The target is a YmaF family protein from a Syntrophomonadaceae bacterium, possibly a single domain of it. Its site combines strand residues, including leucine, isoleucine, phenylalanine and arginine, with neighbouring loops and the end of the chain.

Target sequence: MLYPNYTKHVHEFLGSTKVKESHTHRFAGVTSEGILLANGRHKHRFSTNTDFFEDHHHRISGITGVDINVGNGRHIHFALLRTTRNDNHTHLYRLAVLIDNPSGKI

The binder, an 88-residue minibinder with no reliable pose on the target, starts as: GSFTFEEDGVTITVEDIEAEYDKNKNVTRIEFTVKMVDKNGEKVERVVTVDLDEMDMSGMKGLSDKQINIILIVAERVLDIAQKKANQ

Co-folded model of the target and the binder:
């Protein structure tokens, strides 16, 4: 375990869905705190709305993949999932989170 | 393409953007060069690769937390651009 409080953090995220029906949706949010796995790695839950476009929106929700080291002792998570259905379609989306506590100590 | 912006005294230039696509025109991989110049003129340059099929990133060794998050934001922007171009 790399941190004393391995599950006591969250990640900000932003992104866009993939194109479906000739459009995309933007989304942004903050994950849950970490969900510890038996092997000592962790994941995060998320749930938020997409933006509104052409008289509709969707929701994104799910659980990220496990922590991926990105140097300097920091980590991120990915997800590849599908939005809720609205206006008779869904979007695939990729979610990548920022590192936790991006402002850090000065 | 290429683009340049400023964030908190750091000038960021993104260039040499490459993208790979699957048969359905979904982006599967991007690669780009990011150049960061701080207010003291100190330069950092990295070639960043994002592999969406393997869910992996490379190119961030030895960077500060601020620089890492700048690159993550750039990567999302490059992905968005590449996907929109494929679906025009």

All structures and effects here are computed predictions, assessed at the interface, rather than measurements. Each design is made from and compared with the parent, the best design so far. Changes are always in the binder.

Should I expect Ile68Val with Glu76Met to alter predicted binding? No, it stays about the same. In the binder's helix, Val68 rests against the target's Val70, Ile76 and Ile99, while Met76 only grazes its Leu14 and Ala96. Neither change is kept.

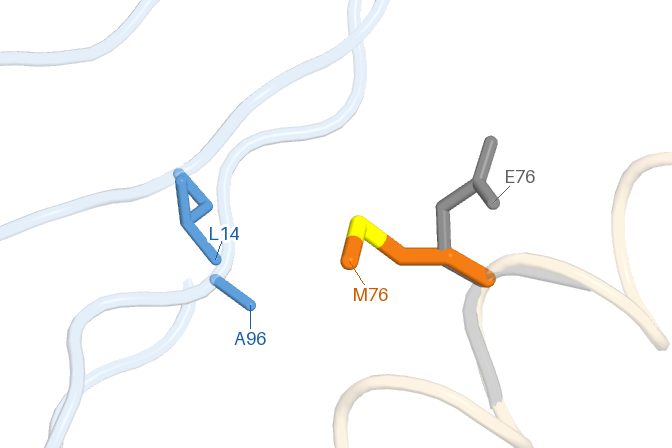
Glu76Met near the target's Leu14 and Ala96, with the old side chain gray, the new one orange and target residues blue. Each close-up shows one of several predicted models, with close polar atoms joined by dashes; the text follows the consensus of the predictions, so the two can differ.

Will the target be bound less tightly after Met55Asn and Asn87Tyr? No, more tightly, the prediction says. The binder now settles, with strand residue Asn55 against the target's Phe78 and helix residue Tyr87 against its Val19. An aromatic ring plausibly suits that valine, but either change could be responsible. This design becomes the parent.

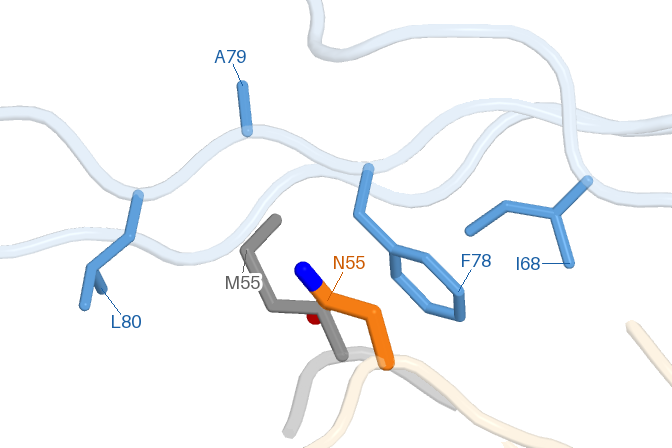
Met55Asn with the target's Ile68, Phe78, Ala79 and Leu80.

Do Met57Tyr and Asn69Arg reduce predicted binding? Yes, greatly, and no reliable pose remains. In the parent, strand residue Met57 touches the target's Phe78, while helix residue Asn69 lies against its Leu98 and Ile99 and hydrogen-bonds to the Ile99 backbone. A long, charged arginine may fit poorly there, though the pair cannot separate the causes.

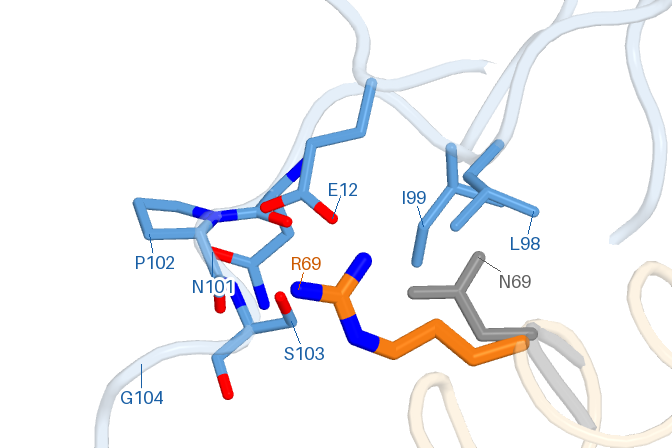
Asn69Arg laid onto the parent's pose, near the target's Leu98, Ile99 and Asn101.

Would Leu52Ala with Glu76Ala disrupt binding? Yes, predicted binding falls sharply and the pose becomes uncertain. The parent's loop residue Leu52 leans on the target's Arg94. Its Glu76 touches the target's Leu14 and Gly15, hydrogen-bonds to the Ser16 backbone and forms a salt bridge with Arg26. Alanines probably leave too little reach, and no charge.

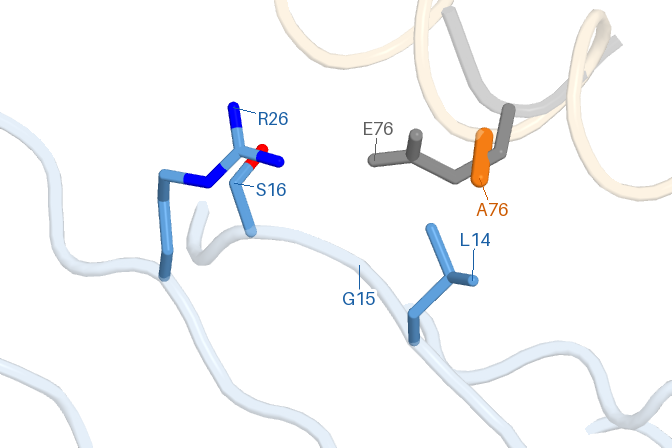
Glu76Ala with the target's Leu14, Gly15, Ser16 and Arg26.

Should I expect Met57Gln with Tyr87Arg to leave predicted binding intact, or change it? Change it, much for the worse. The parent's side chains cover the target's Phe78 and Val19, and the variant has no dependable pose. More polar replacements likely suit these hydrophobic partners poorly.

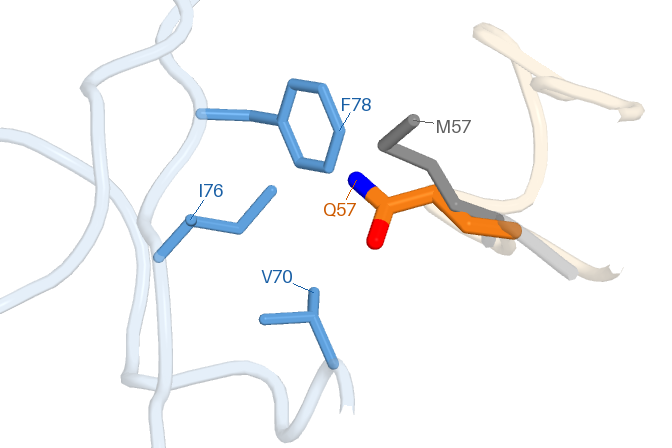
Met57Gln laid onto the parent's pose, with the target's Val70, Ile76 and Phe78.

Will the target be bound less tightly after Asp80Tyr and Gln83Trp? Yes, less tightly in the model. The parent's helix hydrogen-bonds to the target's Ser16 through Asp80 and to its Lys18 through Gln83. Neither aromatic replacement finds a lasting contact, and the binder shifts, suggesting that bulk cannot substitute for these polar links.

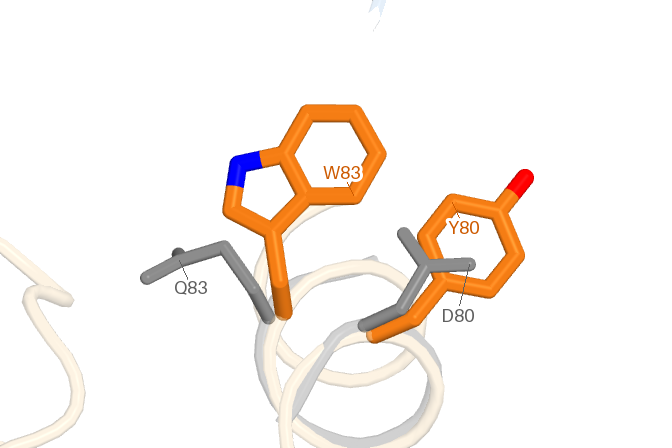
Asp80Tyr and Gln83Trp, with no target residue close enough to be drawn.

Do Asp8Glu and Asn55Met reduce predicted binding? Yes, they do, and the pose is no longer reliable. Loop residue Asp8 has no consistent partner in the parent, whereas Asn55 touches the target's Phe78. That makes position 55 the likelier cause, although contacts do not explain why methionine would fare worse there.

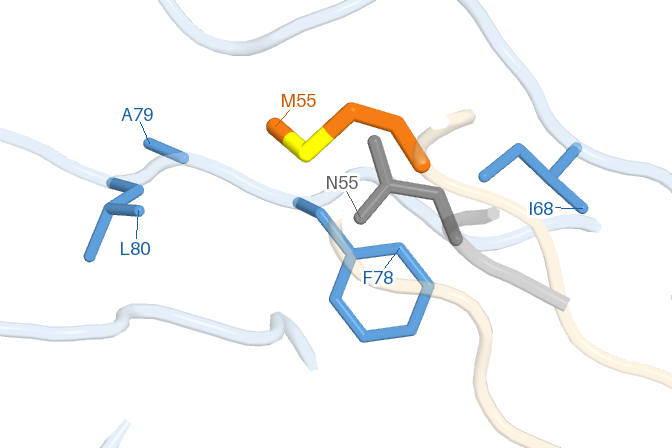
Asn55Met with the target's Ile68, Phe78, Ala79 and Leu80.

Would Glu76Trp disrupt binding? Yes, binding is predicted to weaken. Tryptophan still touches the target's Leu14 and Gly15, and hydrogen-bonds to the backbone of Leu14 instead of Ser16. It cannot form the salt bridge to the target's Arg26, and its larger surface apparently does not compensate.

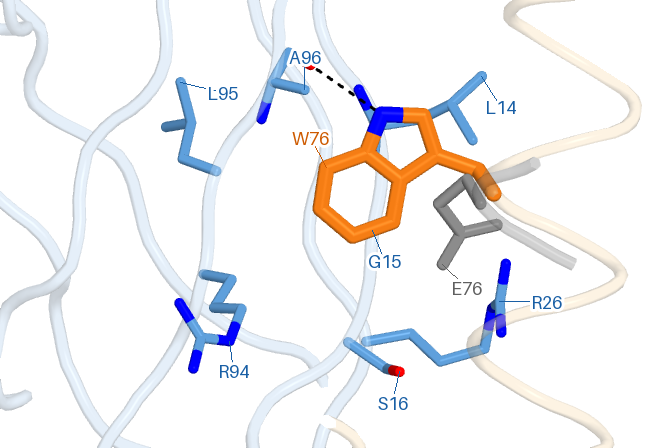
Glu76Trp with the target's Leu14, Gly15, Ser16, Arg26 and Arg94.

Should I expect Val27Ala with Asp65Asn to leave predicted binding intact, or change it? Change it, for the worse. Loop position 27 only brushes the target's Lys18 and Arg94 either way. In the helix, Asn65 keeps aspartate's contacts with the target's Asn72 and Ile99 but loses the Arg74 salt bridge and the Asn101 hydrogen bond. The missing charge is the likelier cause.

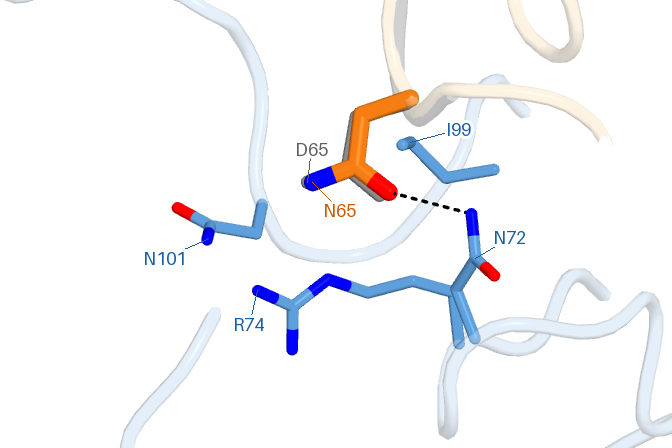
Asp65Asn with the target's Asn72, Arg74, Ile99 and Asn101.

Will the target be bound less tightly after Met57Tyr? No, it is predicted to be bound far more tightly. Methionine touches the target's Phe78, whereas tyrosine also reaches its Ile76 and hydrogen-bonds to its Arg94. A ring with a polar tip seems well matched to a hydrophobic patch edged by arginine. The binder's Glu76 also switches its salt bridge from Arg26 to Arg94. This design becomes the parent, and it points to Asn69Arg as the problem in the earlier pair.

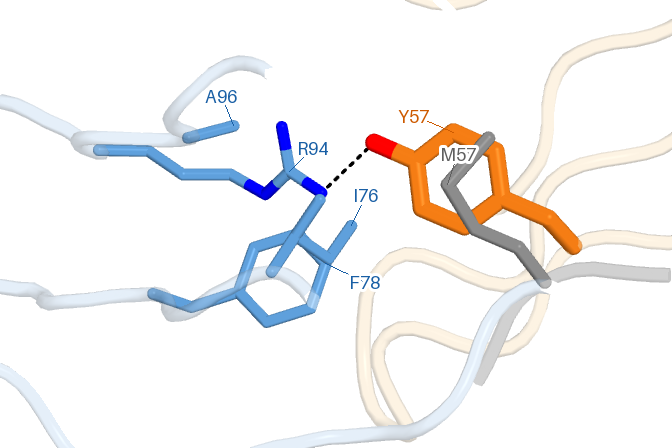
Met57Tyr with the target's Ile76, Phe78, Arg94 and Ala96.

Does Asn69Met reduce predicted binding? Yes, greatly. Methionine touches the target's Ala96 and Leu98 but cannot replace asparagine's hydrogen bond to the Ile99 backbone. The pose shifts, and the binder's Tyr57 loses its bond to Arg94. The small amide probably holds the helix in register.

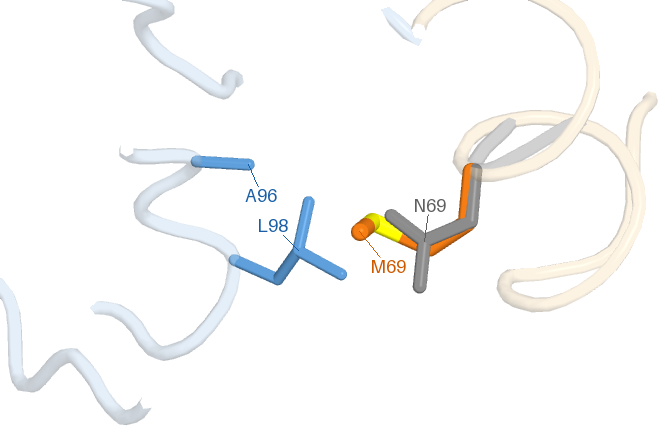
Asn69Met with the target's Ala96 and Leu98.

Would Tyr57Gln with Asn69Trp disrupt binding? Yes, severely in the prediction, which finds no trustworthy pose. The pair removes both the ring against the target's Ile76 and Phe78 and the amide bonded to its Ile99 backbone. Either loss might be enough.

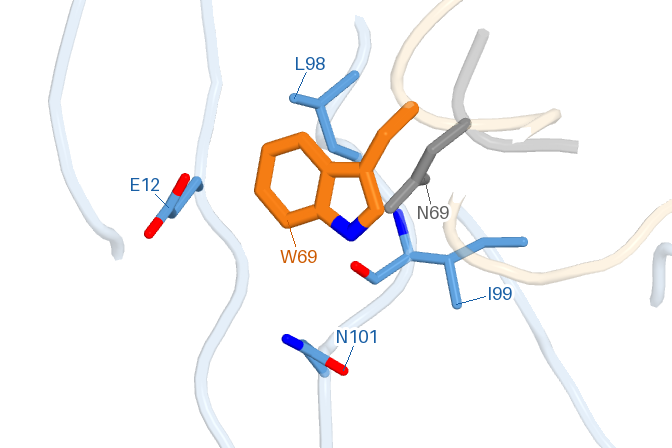
Asn69Trp with the target's Glu12, Leu98, Ile99 and Asn101.

Should I expect Leu52Val with Leu63Met to leave predicted binding intact, or change it? Change it, for the better. Leu52 leans on the target's Arg94 and Leu63 scarcely reaches its Asn72, whereas Val52 and Met63 hydrogen-bond to those residues through their own backbones. The binder's Glu7 and Val10 also gain contact with the target's Ile106. The benefit may come from how these loops settle, with neither change tested alone. This design becomes the parent.

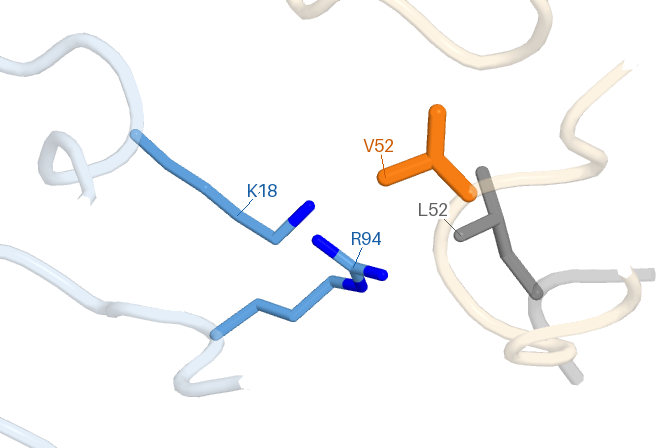
Leu52Val with the target's Lys18 and Arg94.

Will the target be bound less tightly after Gln67Glu? Yes, far less tightly in the model. In the helix, glutamine rests on the target's last residue, Ile106, which glutamate hardly reaches. Other contacts rearrange, and the binder's Tyr57 loses its bond to Arg94. A negative charge may be unwelcome beside this hydrophobic chain end.

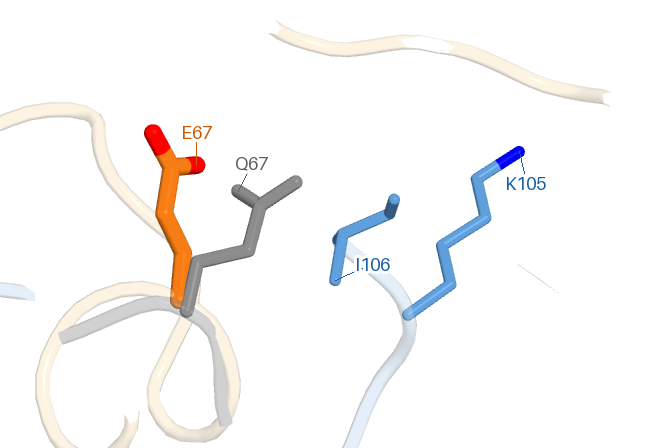
Gln67Glu with the target's Lys105 and Ile106.

Does Asn55Met reduce predicted binding? Yes, greatly. In this parent, asparagine both touches the target's Phe78 and hydrogen-bonds to its Arg94. Methionine touches both but makes no such bond, and the binder's Asp65 and Lys66 lose their backbone pairing with the target's Ser103. Tested alone, the change supports a preference for the short amide here.

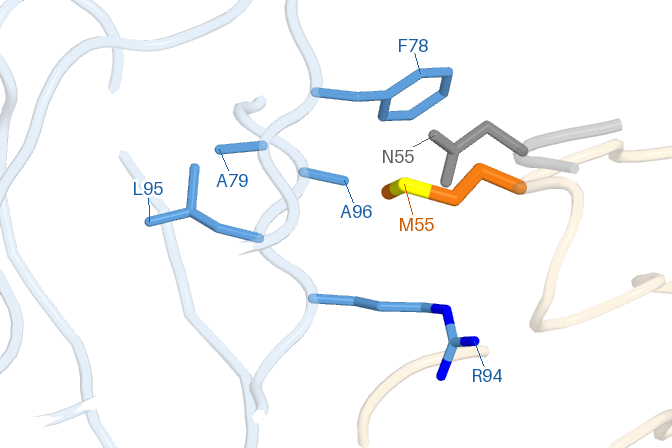
Asn55Met with the target's Phe78, Ala79, Arg94, Leu95 and Ala96.

Would Gln83Glu with Tyr87Asn disrupt binding? No, predicted binding looks about the same. Glu83 exchanges contact with the target's Thr24 for Lys18 and adds a hydrogen bond to its Val19 backbone. Asn87 still touches Val19 but no longer reaches Ser22. Gains and losses may cancel at this end of the helix, and the parent stays.

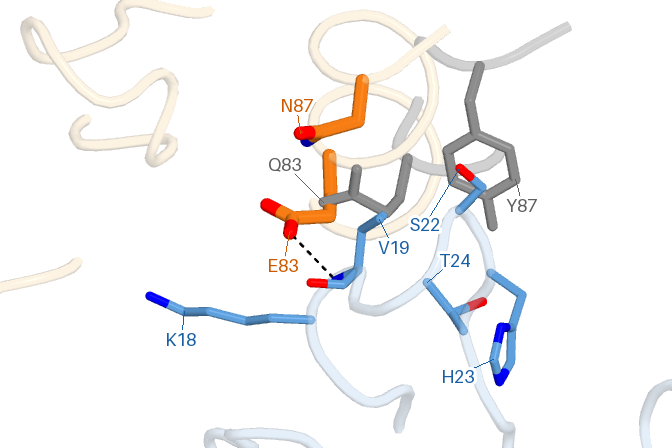
Gln83Glu and Tyr87Asn with the target's Lys18, Val19, Ser22, His23 and Thr24.

Should I expect Glu76Asp to leave predicted binding intact, or change it? Change it, for the worse. The shorter acid still touches the target's Leu14, but loses Gly15 and forms its salt bridge with Arg26 instead of Arg94. The binder's Lys66 also loses contact with the target's Gly104. Charge alone seems insufficient without glutamate's reach.

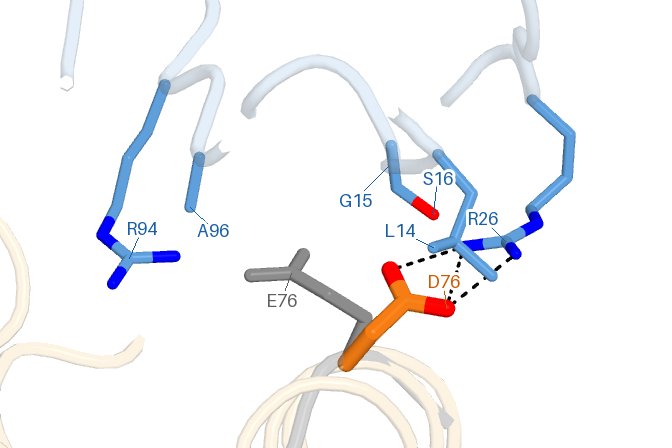
Glu76Asp with the target's Leu14, Gly15, Ser16, Arg26 and Arg94.

Will the target be bound less tightly after Asp65Thr and Tyr87Asn? Yes, far less tightly by prediction, with no reliable pose. The parent's Asp65 forms a salt bridge with the target's Arg74 and hydrogen-bonds to its Asn72 and Ser103, while Tyr87 touches its Val19 and Ser22. Since Tyr87Asn was tolerated alongside Gln83Glu, losing the aspartate is the likelier cause.

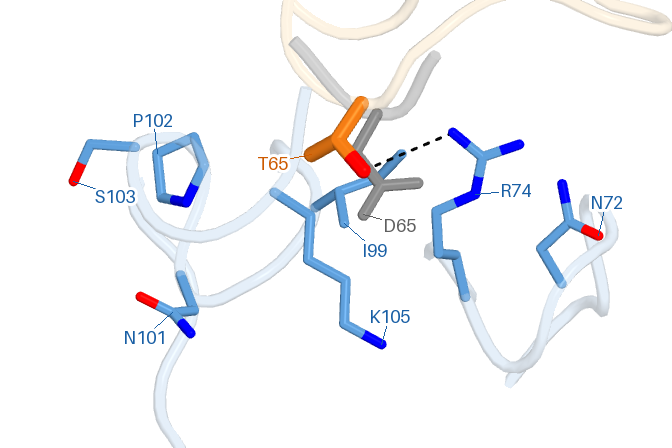
Asp65Thr with the target's Asn72, Arg74, Ile99, Asn101 and Ser103.

The best design overall carries Leu52Val, Met55Asn, Met57Tyr, Leu63Met and Asn87Tyr. It has a confidently modelled interface and far better predicted binding than the start.

Final sequence: GSFTFEEDGVTITVEDIEAEYDKNKNVTRIEFTVKMVDKNGEKVERVVTVDVDENDYSGMKGMSDKQINIILIVAERVLDIAQKKAYQ

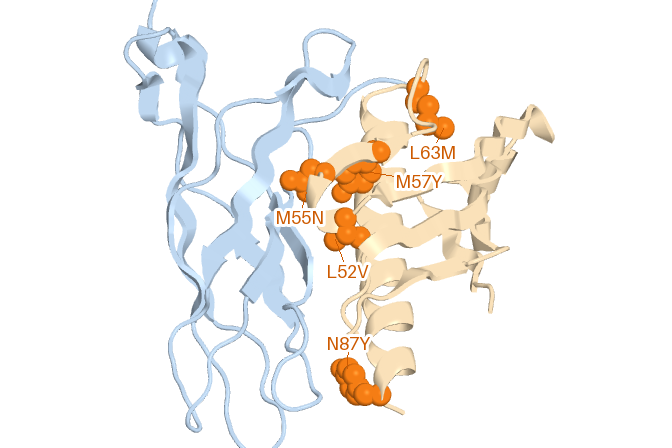
The final complex, with the target pale blue, the binder pale orange and side chains that differ from the start as orange spheres.

What does this target want from a binder? On the binder's strand, the predictions favor tyrosine at 57 and asparagine at 55, both touching the target's Phe78 and hydrogen-bonding to its Arg94. Along the helix, they favor aspartate at 65 for the target's Arg74, neutral glutamine at 67 against Ile106, asparagine at 69 for the Ile99 backbone, and glutamate at 76, long enough to reach Arg94. The binder's Leu72 and Ile73 supply hydrophobic contact around the target's Leu98, though neither was varied. Val52 and Met63 are favored as a pair, while positions 83 and 87 allow some joint variation.

The predictions argue against replacing the polar side chains at 55, 69 and 76 with hydrophobic ones, adding a negative charge at 67, or shortening the acid at 76. From paired changes, they also discourage removing the charge at 65, placing glutamine at 57, and putting aromatic rings at both 80 and 83.